Biochemist: The target is a methyltransferase type 11 domain-containing protein from Pseudomonadota, with this sequence: MNNDDTYEKKYRILRQQNLDAWTGEGYARAWGQLNHIFDMLNKENLFPAPPAKFLELGCGNAAMSSQLMAQKGYDVYGIDISPTAITWANERFASLNLKGSFYVDNVCNISHFPSESFDIIYDGSCLHCIIGEDRLTCFAEMKRLIKPDGILIISTMCGLPKQQEDINNYNDENYQLYQNNQPWRTLKPLELIKKEITNSGFSINYIHVNDNPWWDHATIVCEKN

The starting minibinder is: MNFEKLSKEDFEAISEIFFKYFLMGGSDEKQERAFEELKEKAEKEGNKDLAKVVQEILEELFG

Structural biologist: Every structure and outcome here is computed rather than measured, with each effect judged by comparing how predicted interfaces score.

Biochemist: What does F18K do to the binder?

Structural biologist: The mutant is predicted to bind far more weakly. Phe18, in the binder's first helix, lies against the target's Lys10, Ile13, Leu14 and Leu19. With lysine there, the binder has no reliable placement. The likely trouble is a positive charge on a mostly hydrophobic patch that already has a lysine at its edge.

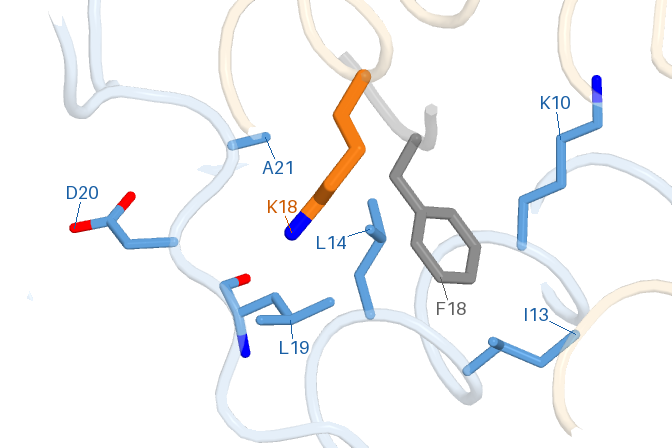
F18K beside target Lys10, Ile13, Leu14 and Leu19, with the old side chain gray, the new one orange and target residues blue. These views use one predicted model apiece and draw its polar contacts as dashes; the text goes by what most predictions agree on, which may be fewer bonds.

Biochemist: And F19G, next door?

Structural biologist: It is about level by the score, so the parent sequence stays. The binder's Phe19 meets target Ala21, Gly26 and Tyr27, whereas glycine only grazes Ala21. Binder Leu23 picks up a contact with Ala21, which may partly offset the missing ring.

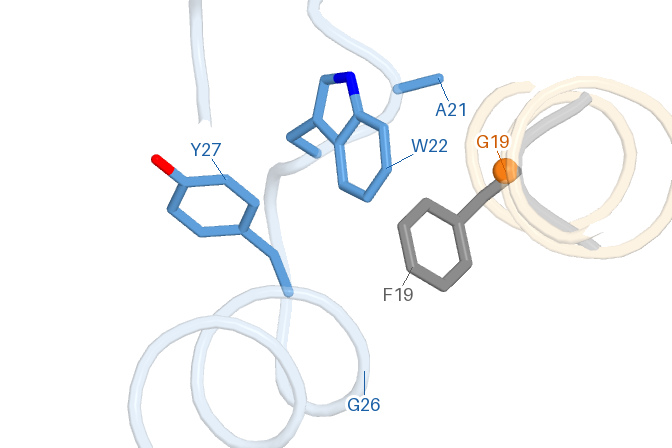
F19G with target Ala21, Trp22, Gly26 and Tyr27.

Biochemist: How does S27L fare?

Structural biologist: By the score, it is inferior. Ser27 sits in the loop between the binder's first two helices, touching target Trp184. The mutant's position is too uncertain to read contacts from, but a small polar residue may suit this turn better than a bulky hydrophobic one.

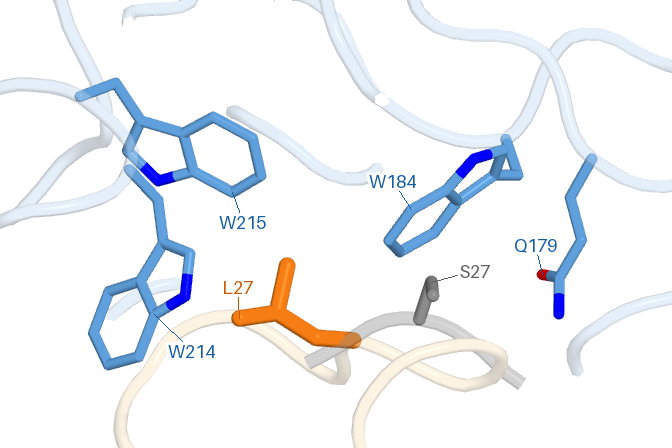
S27L near target Gln179, Trp184, Trp214 and Trp215.

Biochemist: What about F19Y, L23I and D28E together?

Structural biologist: Weaker binding is predicted. In the parent sequence, Phe19 rests by target Tyr27 and Leu23 on target Trp22, while Asp28 forms a salt bridge with target Lys10 and hydrogen bonds with Gln179. The mutant has no dependable pose. An added hydroxyl, a shifted branch or a longer acid could each upset a close fit, and their effects cannot be separated.

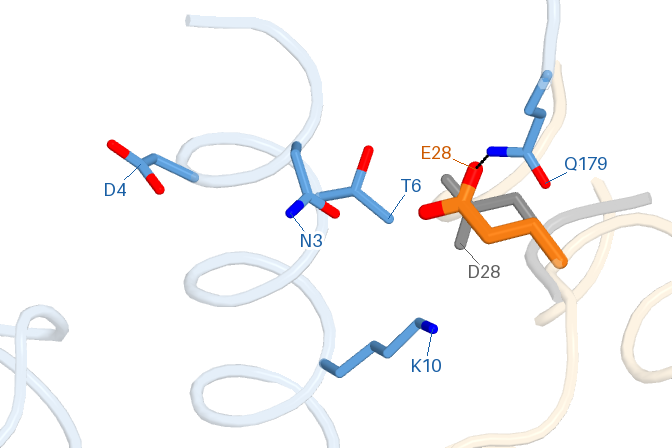
D28E with target Thr6, Lys10 and Gln179.

Biochemist: What happens with F18V?

Structural biologist: This mutant is inferior by the score. Valine keeps binder position 18 hydrophobic, yet the complex is no longer modelled with confidence. Presumably it is too short to span the target surface from Lys10 to Leu19 as the ring does, so size and shape seem to count along with hydrophobicity.

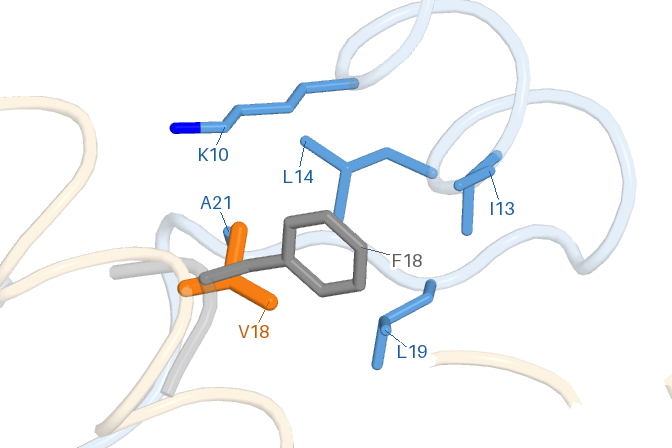
F18V among target Lys10, Ile13, Leu14 and Leu19.

Biochemist: And F22N, a helical turn further along?

Structural biologist: It is predicted to bind more weakly. The binder's Phe22 nestles among target Tyr7, Lys10, Tyr11 and Leu14. Asparagine reaches only Lys10 and hydrogen bonds to it, which apparently does not repay the lost aromatic and hydrophobic packing.

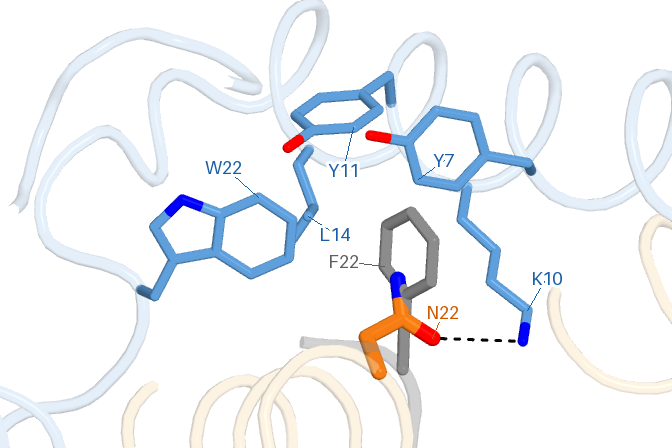
F22N facing target Tyr7, Lys10, Tyr11 and Leu14.

Biochemist: How do I14T, K30M and E60Y do in combination?

Structural biologist: Together they are inferior to the parent sequence by the score. Binder Ile14 touches target Leu19, while threonine holds no lasting contact. Methionine at 30 still leans on target Trp214 but gives up lysine's salt bridge to Asp166 and its contact with Glu165. Tyrosine at 60 keeps target Ile13 and adds Lys9, and binder Phe18 loses touch with target Lys10. The lost charge pair is a plausible cause, though no replacement is isolated here.

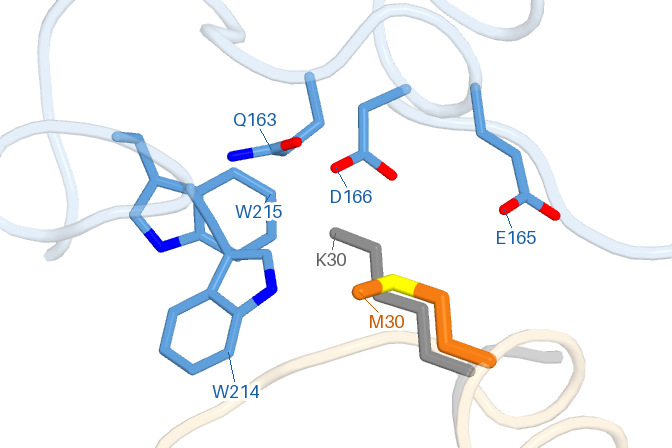
K30M near target Glu165, Asp166 and Trp214.

Biochemist: What of the mutant with F18W, K20I and E29S?

Structural biologist: It is expected to bind more weakly. In the parent sequence, Lys20 lies on target Trp214 and Glu29 on target Gln179, but the mutant cannot be placed with any certainty. Tryptophan may be too large for the site Phe18 occupies, although either of the other replacements could be responsible.

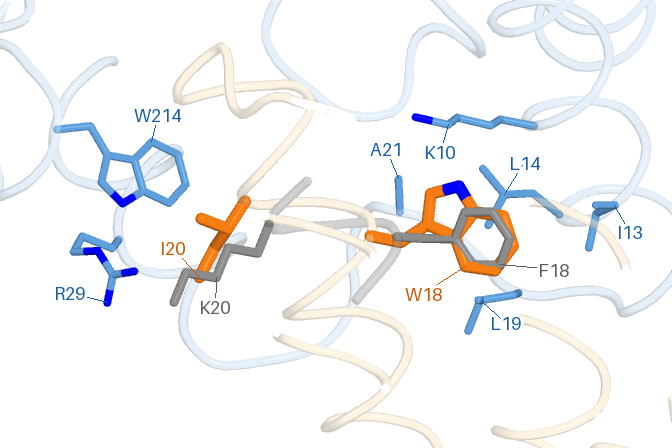
F18W and K20I with target Lys10, Ile13, Leu14, Leu19 and Trp214.

Biochemist: And E16I with F18I and F22H?

Structural biologist: That combination is inferior by the score. Binder Glu16 only brushes the target from Gly24 to Gly26, whereas Phe18 and Phe22 both press against the target helix bearing Lys10 and Leu14. No trustworthy arrangement emerges for the mutant. I suspect the loss of both phenylalanines, since other replacements at each already score poorly alone.

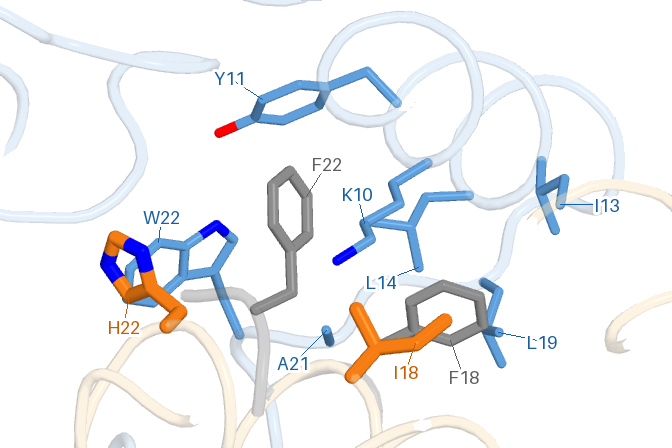
F22H and F18I, overlaid on the parent sequence's pose, with target Lys10, Tyr11, Ile13 and Leu14.

Biochemist: What does reversing a charge with K30E do?

Structural biologist: The prediction is weaker binding. The binder's Lys30 pairs with target Asp166, while glutamate puts a negative charge near both Asp166 and Glu165. It gains a hydrogen bond to target Trp214, and binder Ser15 gains hydrogen bonds to target Thr23, but repulsion at the acidic patch probably outweighs them.

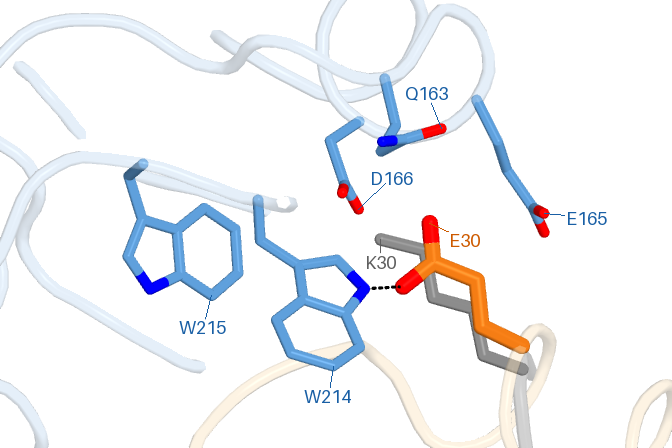
K30E beside target Glu165, Asp166 and Trp214.

Biochemist: How does F11L compare?

Structural biologist: It is far superior by the score and becomes the parent sequence. Both side chains, in the binder's first helix, contact target Leu19. The new contact appears elsewhere, between binder Met24 and target Ala30. The smaller leucine may let the helix settle differently, but the contacts do not fully explain so large a gain.

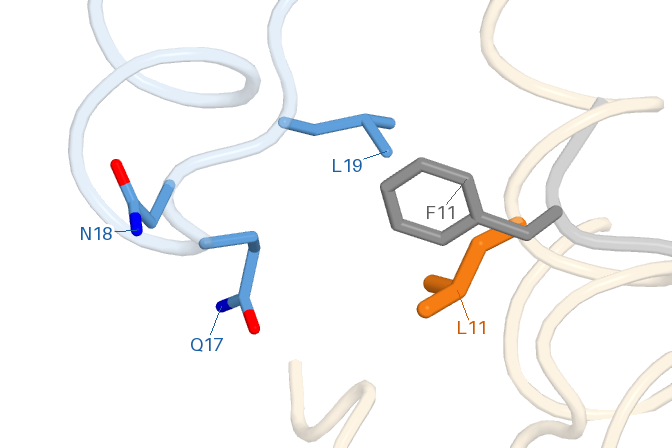
F11L with target Gln17, Asn18 and Leu19.

Biochemist: With Leu11 in place, what about F62L?

Structural biologist: This mutant is predicted to bind more weakly. Neither residue at 62, in the binder's third helix, keeps a contact with the target, yet the interface shifts. Binder Met24 leaves target Ala30, while binder Glu16, Phe22 and Lys30 gain contacts with target Gly26, Trp22 and Gln163, respectively. Binder Glu29 also moves away from the like charge of target Glu165. These changes do not explain the decline; perhaps Phe62 supports the binder's own fold.

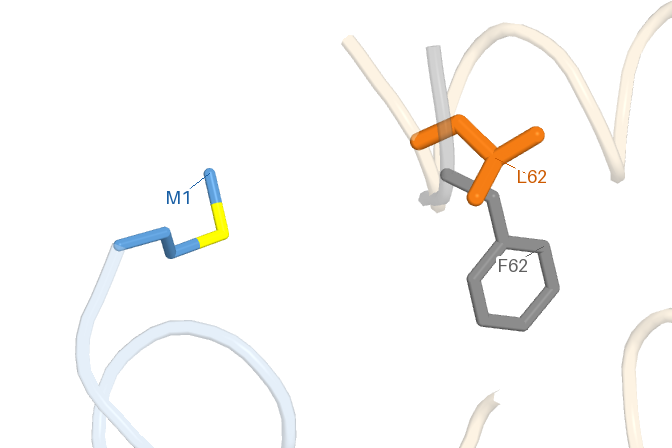
F62L with the target's Met1.

Biochemist: What comes of E12I, S15N and Q31M together?

Structural biologist: The mutant is predicted to bind more tightly, and all three replacements join Leu11 in the parent sequence. Binder Glu12 has no stable partner on the target, while isoleucine skims Leu19, Thr23 and Gly24. Binder Ser15 touches target Leu19 and Ala21; asparagine touches Leu19 and Trp22 and hydrogen bonds to the Thr23 backbone. Methionine at 31 trades glutamine's hydrogen bond to target Lys10 for packing against it.

Nearby contacts rearrange too, with binder Leu11 taking over from Met1 in making a backbone hydrogen bond to target Gln17, and binder Ile14 moving from target Leu19 to Gln17. Asparagine's amide seems well suited to the backbone of a target loop, but the credit belongs to the set.

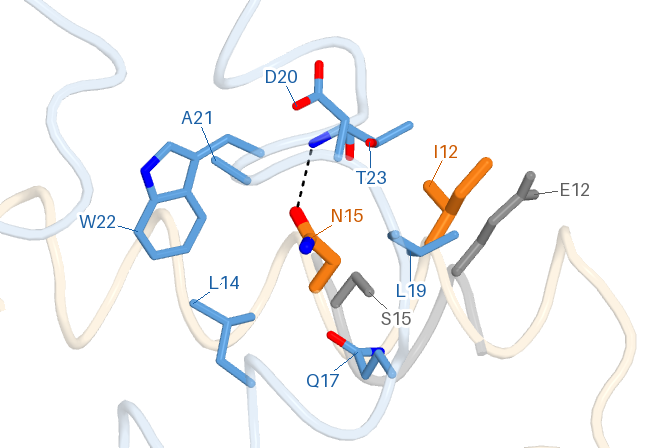
S15N and E12I along target Leu19, Ala21, Trp22 and Thr23.

Biochemist: How does F22S do on that background?

Structural biologist: By the score, it is inferior. The binder's ring contacts target Tyr7, Lys10 and Tyr11, while serine keeps only Lys10, adding a hydrogen bond. Binder Ile14 and Phe18 also lose target Gln17 and Trp22, respectively. As with asparagine, a small polar group seems a poor substitute for a ring against the tyrosines.

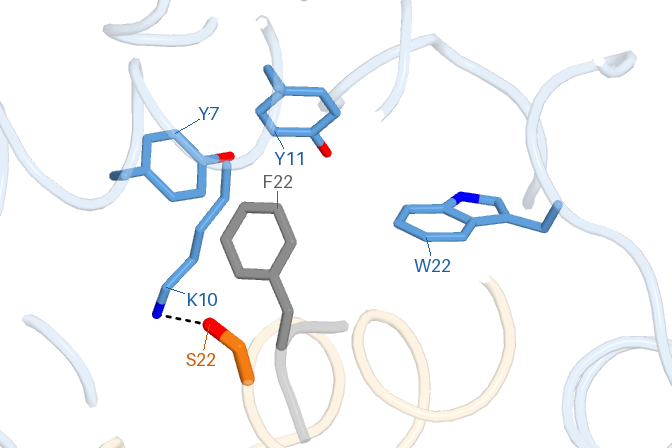
F22S facing target Tyr7, Lys10, Tyr11 and Trp22.

Biochemist: And F19M?

Structural biologist: Predicted binding is weaker. Binder Phe19 now lies against target Trp22, Gly26, Tyr27 and Ala30. Methionine exchanges Ala30 for Thr23, and the hydrogen bonds from binder Asn15 to target Thr23 and from binder Leu11 to target Gln17 disappear. Glycine is tolerated in the starting design, so the ring may matter mainly in this newer arrangement.

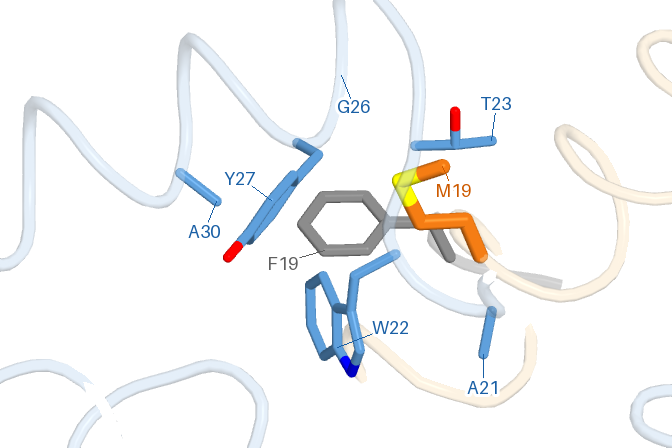
F19M with target Trp22, Thr23, Gly26, Tyr27 and Ala30.

Biochemist: What is the effect of I12V?

Structural biologist: The score is essentially unchanged, and the parent sequence keeps Ile12. Isoleucine makes only glancing contact with target Leu19, Thr23 and Gly24, and valine with the latter two. A methyl group seems to matter little at this edge of the interface.

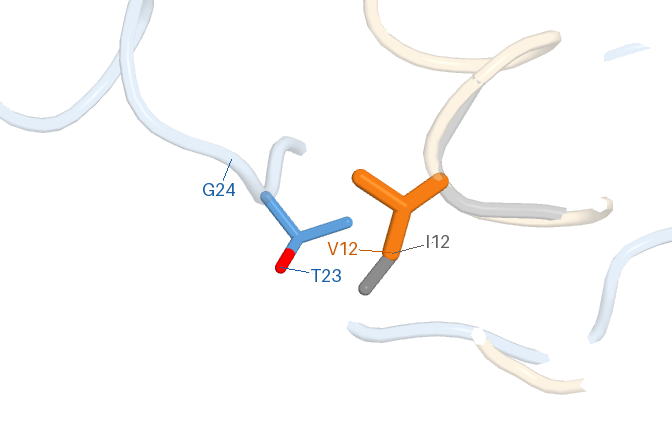
I12V near target Thr23 and Gly24.

Biochemist: What about K8L, F19L and E60Q?

Structural biologist: This mutant is inferior by the score. Binder Lys8 has no persistent target contact, and leucine there scarcely reaches target Leu19. Leucine at binder position 19 keeps target Trp22, Gly26 and Tyr27 but loses Ala30. Binder Glu60 rests on target Ile13, whereas glutamine only grazes it and Lys9. The loss of Ala30 echoes the methionine mutant, though the other replacements may contribute.

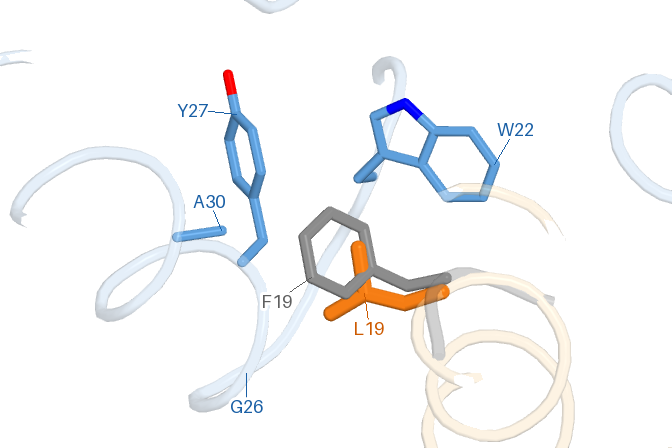
F19L with target Trp22, Gly26, Tyr27 and Ala30.

Biochemist: And R33S?

Structural biologist: It is predicted to bind more weakly. Arg33, in the binder's second helix, forms a salt bridge with target Glu165, while serine makes no lasting contact. Binder Ile14, Phe18 and Tyr21 also lose target Gln17, Trp22 and Trp214, respectively, although binder Phe22 gains target Leu14. As at position 30, the acidic patch appears to favor a long, positive side chain.

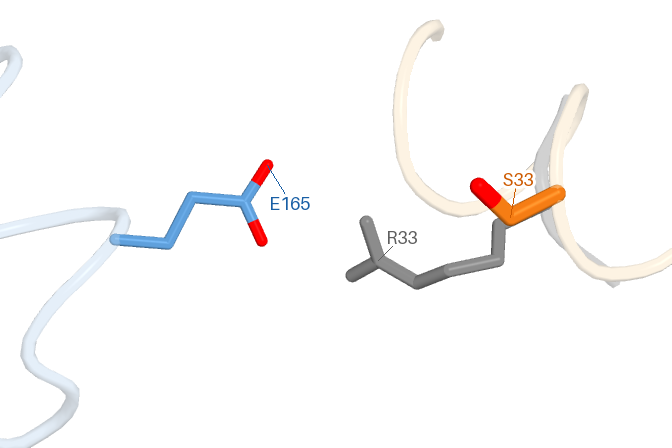
R33S opposite target Glu165.

Biochemist: Which design comes out best overall?

Structural biologist: The one carrying F11L, E12I, S15N and Q31M. It is far superior to the start by the score, and its interface is predicted with confidence. Its sequence is: MNFEKLSKEDLIAINEIFFKYFLMGGSDEKMERAFEELKEKAEKEGNKDLAKVVQEILEELFG

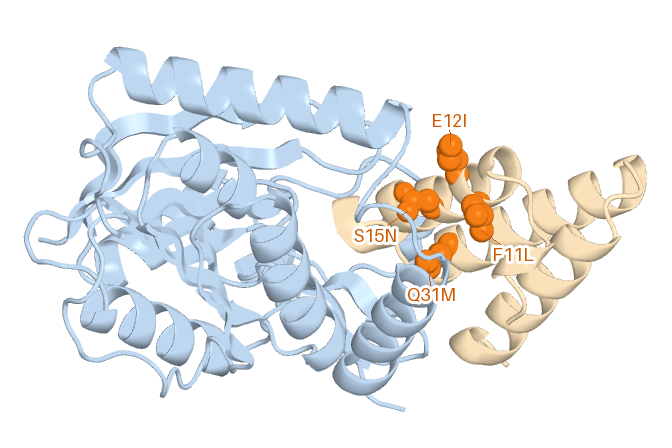
The whole final complex, with the target pale blue, the binder pale orange and side chains that differ from the start as orange spheres.

Biochemist: So what does this target want from a binder?

Structural biologist: The predictions favor a helix presenting phenylalanines at 18 and 22 to the target surface formed by Tyr7, Lys10, Tyr11, Ile13 and Leu14. In the final arrangement they also favor phenylalanine at 19, reaching target Trp22, Tyr27 and Ala30. Bigger is not always better, since leucine in place of phenylalanine at 11, beside target Leu19, gives the clearest gain from a single replacement. Binder Ile12, Asn15 and Met31 are favored as a group, with valine serving about equally at 12. On the second helix, Lys30 and Arg33 supply positive partners for target Asp166 and Glu165.

The predictions argue against lysine or valine at binder position 18, small polar residues at 22, leucine at loop position 27, an acid at 30 and serine at 33. They also favor keeping Phe62, although it makes no steady contact with the target. At both 22 and 30, a new hydrogen bond is a poor trade for the modelled packing or salt bridge it replaces.